Lecture notes: a nanobody against a DnaA C-terminal domain protein

The target is a bacterial chromosomal replication initiator DnaA C-terminal domain-containing protein. DnaA starts chromosome replication in bacteria, and its C-terminal domain recognises DNA. The binder is a nanobody of 116 residues. No laboratory measurements lie behind these notes: structures and binding effects alike are computed predictions.

Target sequence: MPDHIHKEIPQQRSLGKSVEPEKVLEKAAGILNCDLDDIRHLRRISRSTKDDRDLLVYLIWKTCMLPNKGTGRLFGMTYSAVSHILSSMRTRMQKEYDLRAKYKHIYSLCKM
Starting nanobody: QVQLQESGGGLVQAGGSLRLSCVASGRISSSSTMVWFRQAPGKERKFVAAIKRTRSNSAESVKGRFTISRDNAKNTVHLQMNSLKPEDTAVYYCHSLDFRTLAAYWGKGTQVTVSS

Predicted starting complex, target first:
């Protein structure tokens, strides 16, 4: 298996600015019009909400450099659930143009 | 090809209200997300509120004060801004995005100035 989902975080020099994952998540969810309370508190969510959740999990992991456990805290899910989502999303990002484009657009708006 | 035009900006005293409108010149899918952003002088453009179909969401700093709404028959989105504060002063931009087609459009912005 060439890919793995785990606690690996990109190396960064000490010149980086502080990253506030909760603020990034709130902005991204707002743009997606995704209800974070539903994601965090309901065990059953719609397919479209699940897809947006998975995109948000991937965004937070990639841009905020959180380990999977920290990412899980933000979404009210286990480390293993995060690992599963990230493994699936990494594959989908490589193969699905529309998902990649959606991610890049959300990322661009979050940087603003 | 779609053009977005904001209107309704202006000068208002703190505590006052304004209603911004954003009119699309062409067809916008009812499933598109309509978003308001704002940009204060010397600062980055920031998210204000978004609406898709009937569901809306807003930034924490404006929650309870600003309401986004949409009139699909008129291709118009509105931002009702109440209890305005000087820190709400900015150019407000309308943005339309259809995540299915990736069609995206920006308006030219409308100035909102809130005096103390």
């Amino acid at each position: 298996m060439p890919d793995h989902i785990h606690k690996e975080i990109p190396q960064q020099r000490s010149l980086g600015k502080s990253v506030e994952p909760e603020k990034v998540l709130e902005k991204a969810a707002g743009i997606l019009n995704c209800d974070l309370d539903d994601i965090r508190h309901l065990r059953r969510i719609s397919r479209s909400t699940k897809d947006d959740r998975d995109l948000l999990v991937y965004l937070i992991w990639k841009t905020c450099m959180l380990p999977n456990k920290g990412t899980g805290r933000l979404f009210g899910m286990t480390y293993s659930a995060v690992s599963h989502i990230l493994s699936s999303m990494r594959t989908r990002m490589q193969k699905e143009y529309d998902l990649r484009a959606k991610y890049k657009h959300i990322y661009s708006l979050c940087k603003m | 090809q779609v053009q977005l035009q904001e209107s309704g900006g202006g000068l208002v005293q703190a505590g006052g209200s304004l209603r911004l409108s954003c009119v699309a010149s062409g067809r916008i899918s009812s499933s598109s997300t309509m978003v308001w952003f704002r940009q204060a002088p010397g600062k980055e453009r920031k998210f204000v509120a978004a609406i898709k179909r009937t569901r809306s969401n807003s930034a924490e700093s404006v929650k309870g004060r600003f309401t986004i709404s949409r009139d699909n028959a008129k291709n118009t989105v509105h931002l009702q801004m109440n209890s305005l504060k000087p820190e709400d002063t900015a150019v407000y931009y309308c943005h339309s995005l259809d995540f299915r087609t990736l069609a995206a459009y920006w308006g030219k912005g409308t100035q909102v100035t809130v005096s103390s």

Numbering runs sequentially along each chain, so nanobody positions do not follow an antibody scheme. In the starting model, the nanobody covers two target helices and the loop after the first. Framework residues F37, R45, F47 and W106 sit around K27, G30, I31, L109 and M112. From CDR2, K52 and R55 reach N33, R55 also pairs its charge with D35, and N57 lies against G30. From CDR3, H95 hydrogen-bonds to H105 and touches L109, L97 meets H105, F99 rests among L32, K102 and I106, and L102 covers A101.

Each mutant below is compared with the template, meaning the best design so far. Try to guess each outcome from the change alone.

1. This mutant carries N57->M, in CDR2. Predicted affinity decreases, and the template stays as it was. N57 rests against target G30 in the template, whereas the model gives no dependable placement for M57. A likely reason is size: methionine is bulkier than asparagine, and it also gives up the polar amide.

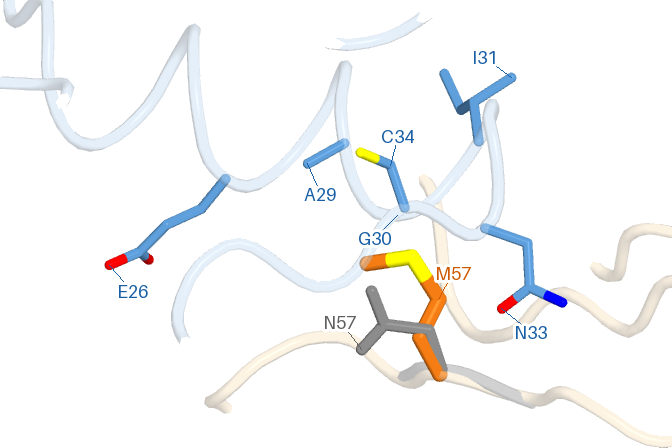
Close-up of N57->M, laid onto the earlier design's pose, with the old side chain gray, the new one orange and target residues such as G30, I31 and N33 blue. Throughout, dashed lines are the polar contacts of just the one model drawn; the text follows the consensus of the predictions, so the two can differ.

2. Here the change is A104->V, in CDR3. Predicted affinity is essentially unchanged, so the template is kept. A104 only grazes target H105, while V104 makes fuller contact with it. Elsewhere, F37 now touches I31, and the backbone of E60 hydrogen-bonds to E26. The contacts do not explain why these additions bring no predicted gain.

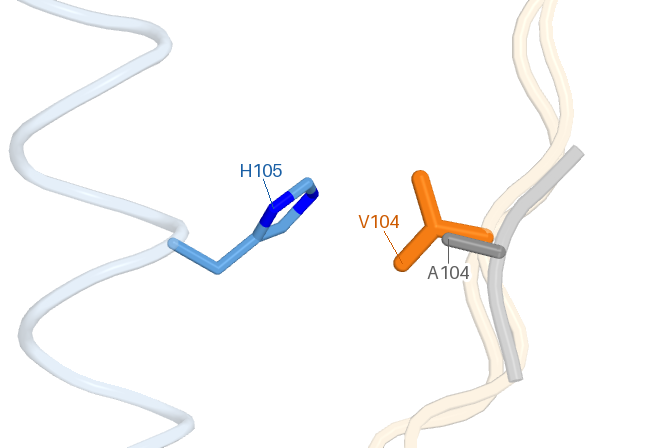
Close-up of A104->V beside target H105.

3. The change is N57->H, back in CDR2. This mutant ranks worse than the template, which is retained. The contact between N57 and target G30 is again the one at stake, and H57 has no reliable modelled position. Histidine can still form polar interactions, but its ring is larger than asparagine's side chain, so bulk may be the difficulty.

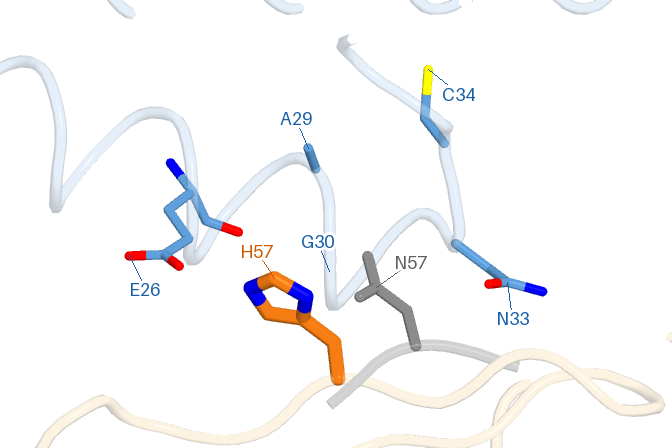
Close-up of N57->H with target residues including A29, G30 and N33.

4. This mutant has F99->N, in CDR3. The modelled interaction gets weaker, and the template does not change. F99 lies against target L32, K102 and I106; N99 cannot be placed with confidence. Asparagine is small and polar, so it probably cannot replace the hydrophobic surface that phenylalanine offers to L32 and I106.

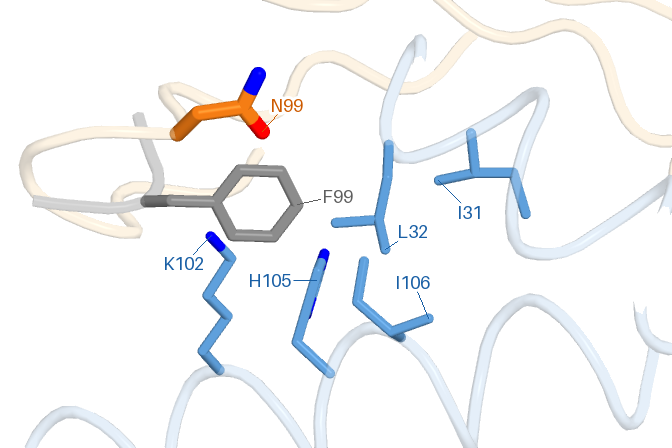
Close-up of F99->N with target residues including L32, K102 and I106.

5. The change is S56->N, in CDR2. It comes out level with the template in the prediction and is not carried forward. S56 has only a marginal contact with target N33, and N56 has no lasting contact with the target at all. With so little interaction to begin with, there was probably little to lose.

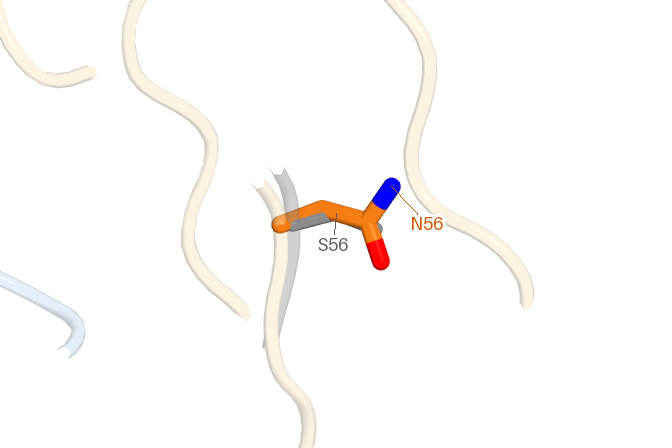
Close-up of S56->N, with the old binder laid onto the new pose and no target residue near enough to be drawn.

6. Here L102->M is made in CDR3. Predicted affinity increases, and this mutant becomes the template. L102 touches target A101 alone, while M102 touches A101, K102 and H105. Methionine stays hydrophobic but has a longer, more flexible side chain, which plausibly accounts for the wider reach.

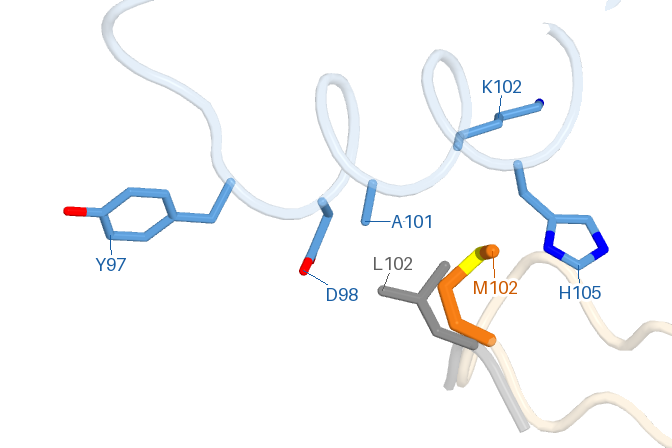
Close-up of L102->M with target residues including A101, K102 and H105.

7. The change is R55->G, in CDR2. It comes out behind in the prediction, so the template with M102 remains. R55 lies against target N33 and D35, forms a salt bridge with D35, and hydrogen-bonds to N33 through its own backbone. G55 keeps only that backbone hydrogen bond. The backbone of R45 gains one to K27, but this does not restore the ranking. Losing the positive charge opposite D35 is the likeliest cause.

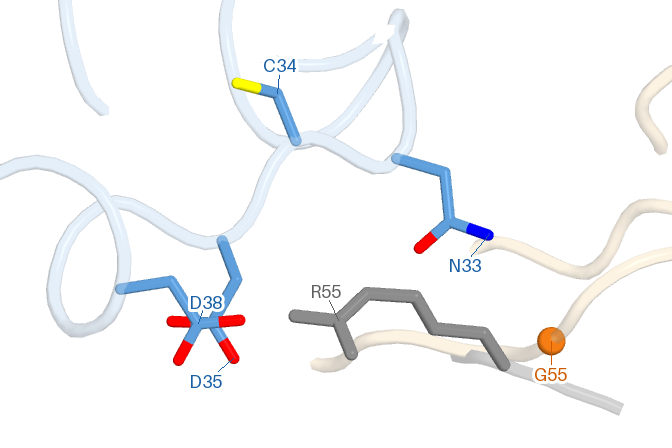
Close-up of R55->G with target residues including N33 and D35.

8. This mutant carries F99->H, in CDR3. It ranks worse, and the template is kept. F99 sits against target L32, K102 and I106, but H99 has no trustworthy placement. Histidine is aromatic yet more polar than phenylalanine, so it is probably a poorer partner for the hydrophobic residues here.

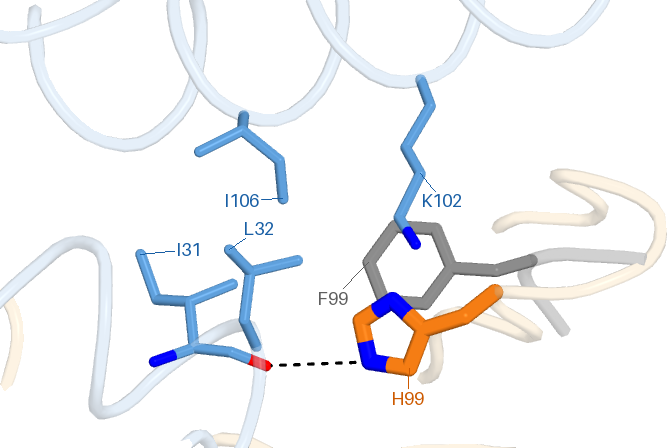
Close-up of F99->H with target residues including L32, K102 and I106.

9. The change is A104->I, in CDR3. Predicted affinity stays about where it was, and the template is unaltered. The slight touch of A104 on target H105 becomes a fuller contact with I104. Extra hydrophobic surface at this position seems to add little, though the contacts do not show why.

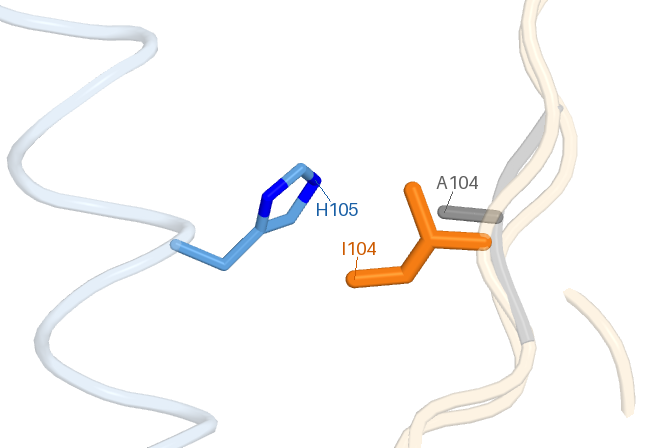
Close-up of A104->I beside target H105.

10. Here the change is L97->I, in CDR3. The modelled interaction gets stronger, and the mutant is the new template, now with I97 and M102. Both L97 and I97 touch target H105; the listed difference is that F99 now touches H105 as well. Leucine and isoleucine are equally hydrophobic in broad terms but branch differently, so a change of shape may have let F99 settle closer.

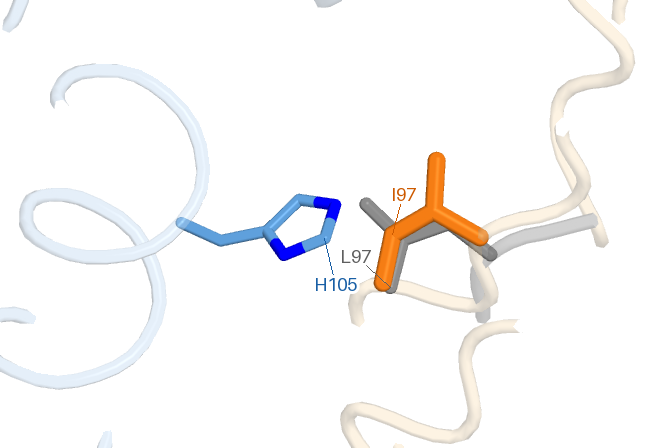
Close-up of L97->I beside target H105.

11. This mutant has S56->M, in CDR2. It is predicted to bind about as well as the template, which stays in place. S56 and M56 alike make only a faint contact with target N33. Elsewhere, the N57 side chain loses a hydrogen bond to the backbone of G30, and H95 loses its contact with L109. Why these losses carry no visible cost is not clear from the contacts.

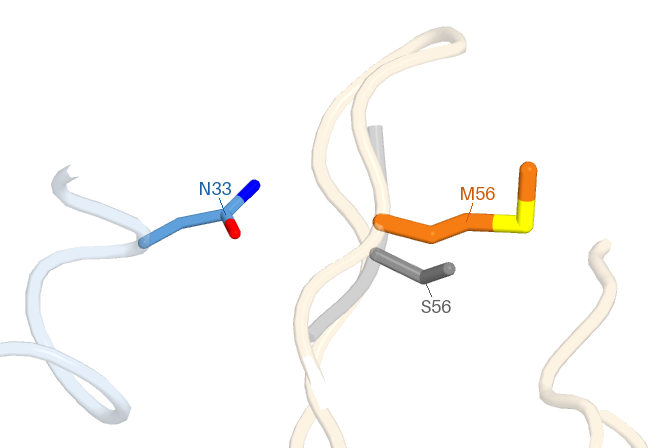
Close-up of S56->M beside target N33.

12. The change is F99->I, in CDR3. It is expected to hurt badly: the mutant ranks far worse, and the template is unchanged. In this template, F99 touches target I31, L32, K102, H105 and I106, and I99 has no confident placement among them. Isoleucine is hydrophobic but smaller and not aromatic, so greasiness alone is probably not enough here.

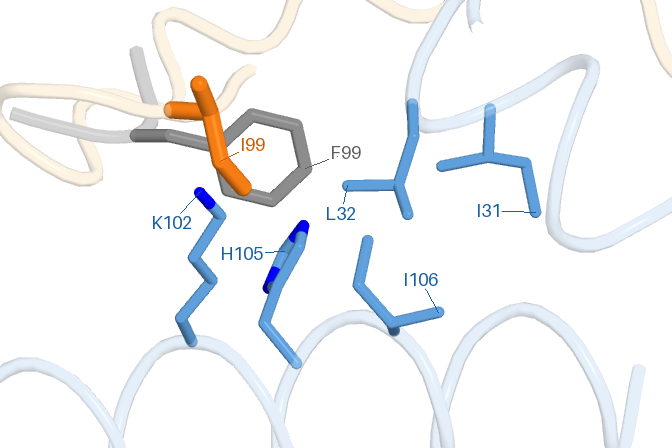
Close-up of F99->I with target residues including L32, K102, H105 and I106.

13. Here A50->S is made in CDR2. The change is expected to help, and the mutant becomes the template, carrying S50, I97 and M102. A50 has only slight contact with target G30 and N33. The S50 side chain hydrogen-bonds to the backbone of G30 and to N33. Meanwhile, N57 loses its side-chain hydrogen bond to the G30 backbone, and H95 its contact with L109. The small hydroxyl of serine, which alanine lacks, plausibly outweighs those losses.

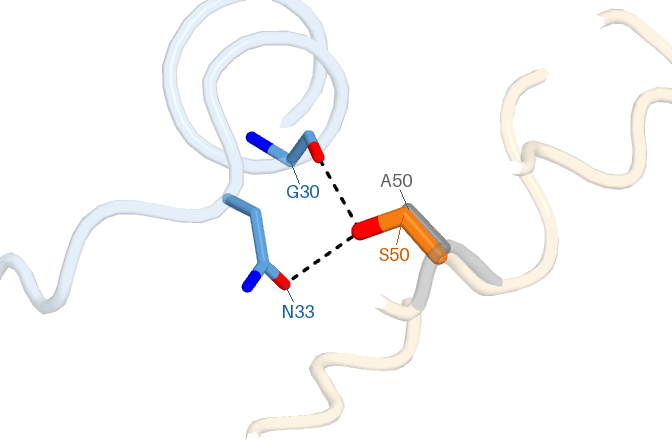
Close-up of A50->S with target residues G30 and N33.

14. The change is A59->Y, in CDR2. Predicted affinity decreases, and the template holds. Both A59 and Y59 only just meet target E26. R55 gains a contact with D35, but R45 loses a backbone-to-backbone hydrogen bond with M112. Tyrosine's bulk may disturb the surroundings without earning a contact of its own, although the evidence for this is thin.

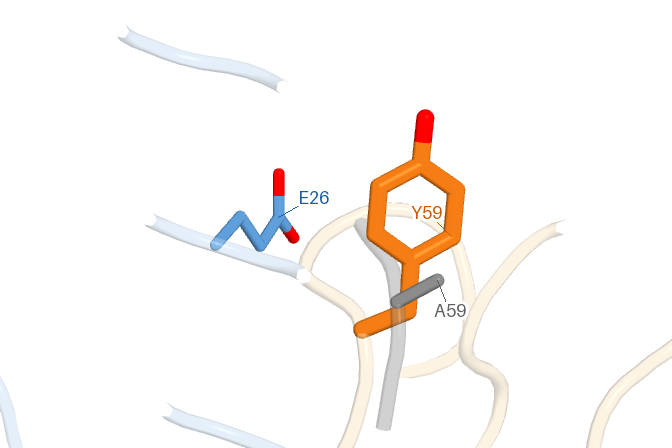
Close-up of A59->Y beside target E26.

15. This mutant carries S56->A, in CDR2. It ranks level with the template, which is retained. A56, like S56, has only a light touch on target N33, and the backbone of S50 gains a hydrogen bond to N33. Removing the hydroxyl at position 56 appears to matter little, probably because it makes no listed hydrogen bond to the target.

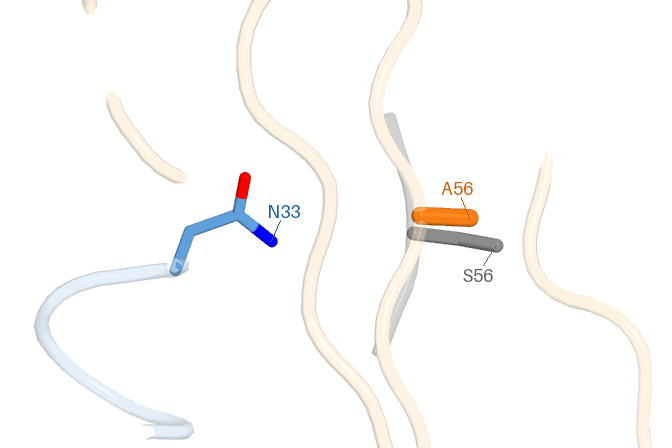
Close-up of S56->A beside target N33.

16. Here the change is H95->K, in CDR3. The modelled interaction gets weaker, so the template remains. H95 hydrogen-bonds to target H105. K95 touches H105 and L109 without that hydrogen bond, and F99 loses its own contact with H105. The exchange of a specific polar interaction for looser contact is a reasonable explanation.

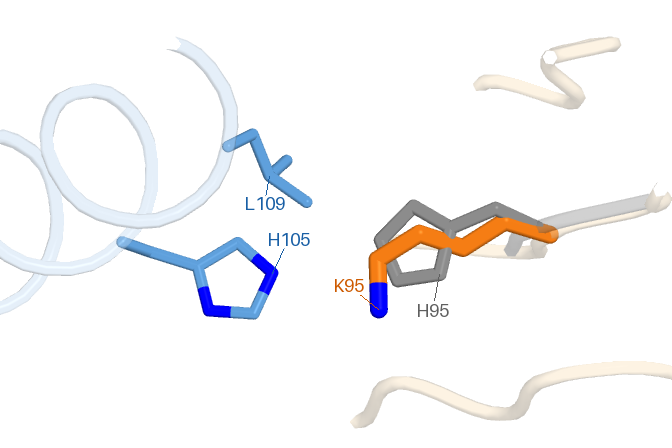
Close-up of H95->K with target residues H105 and L109.

17. The change is T33->W, in CDR1. It ranks worse, and the template is kept. T33 lightly touches target I31 and N33, while the W33 side chain hydrogen-bonds to the backbone of I31 and L32 and lies against L32. F47 gains I31 but loses K27, and H95 gains L109. Around N33, however, S50 loses its hydrogen bond and K52 its contact. Tryptophan's size may gain local contacts at the expense of these neighbours.

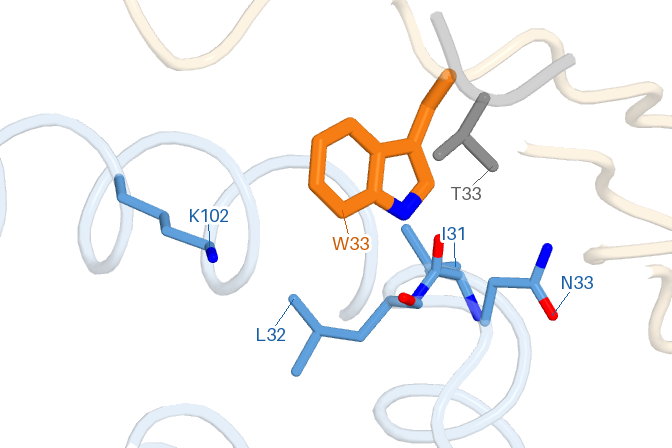
Close-up of T33->W with target residues including I31, L32 and N33.

18. This mutant has S50->N, in CDR2. Predicted affinity drops sharply, and the template stands. N50 keeps the side-chain hydrogen bonds of S50 to the G30 backbone and to N33, and adds further contact with both residues. The one listed loss is F37's contact with L109. Asparagine is larger than serine and may crowd this spot, but the contacts do not account for so large a fall.

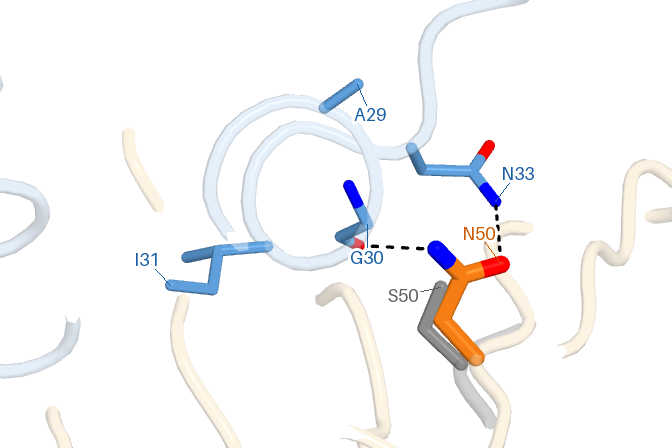
Close-up of S50->N with target residues including G30 and N33.

The best design overall is therefore the template from mutant 13, which combines L102->M, L97->I and A50->S. It is predicted to rank far better than the starting nanobody.

Final nanobody: QVQLQESGGGLVQAGGSLRLSCVASGRISSSSTMVWFRQAPGKERKFVASIKRTRSNSAESVKGRFTISRDNAKNTVHLQMNSLKPEDTAVYYCHSIDFRTMAAYWGKGTQVTVSS

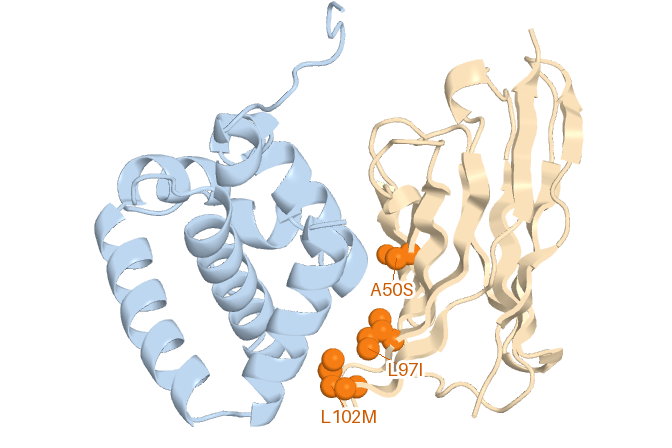
The whole final complex, with the target pale blue, the binder pale orange and the side chains that differ from the start shown as orange spheres.

What does this target want from a binder? The predictions favor a large, hydrophobic, aromatic side chain at position 99, set among I31, L32, K102, H105 and I106. Asparagine, histidine and isoleucine all fall short there, so phenylalanine's size, ring and low polarity seem to matter together. Nearby, they favor methionine over leucine at 102 and isoleucine over leucine at 97, both next to H105. At 95, histidine, with its hydrogen bond to H105, is preferred to lysine.

Around G30 and N33, small and polar is the theme. Serine at 50 ranks above both alanine and the larger asparagine. Arginine at 55 is favored over glycine, though its salt bridge with D35 is no longer listed in the final model, where its side chain bonds to the N33 backbone instead. Asparagine at 57 beat methionine and histidine, but only in the starting design; the final model lists no contact for it, so that lesson is less secure.

Bulk is best avoided at 33 and 59, where tryptophan and tyrosine ranked worse. Positions 56 and 104 tolerate the changes tried without predicted benefit, a reminder that added contact is not added affinity. F37, R45, F47, K52 and W106 also contribute modelled contacts, but none was varied, so their importance remains untested.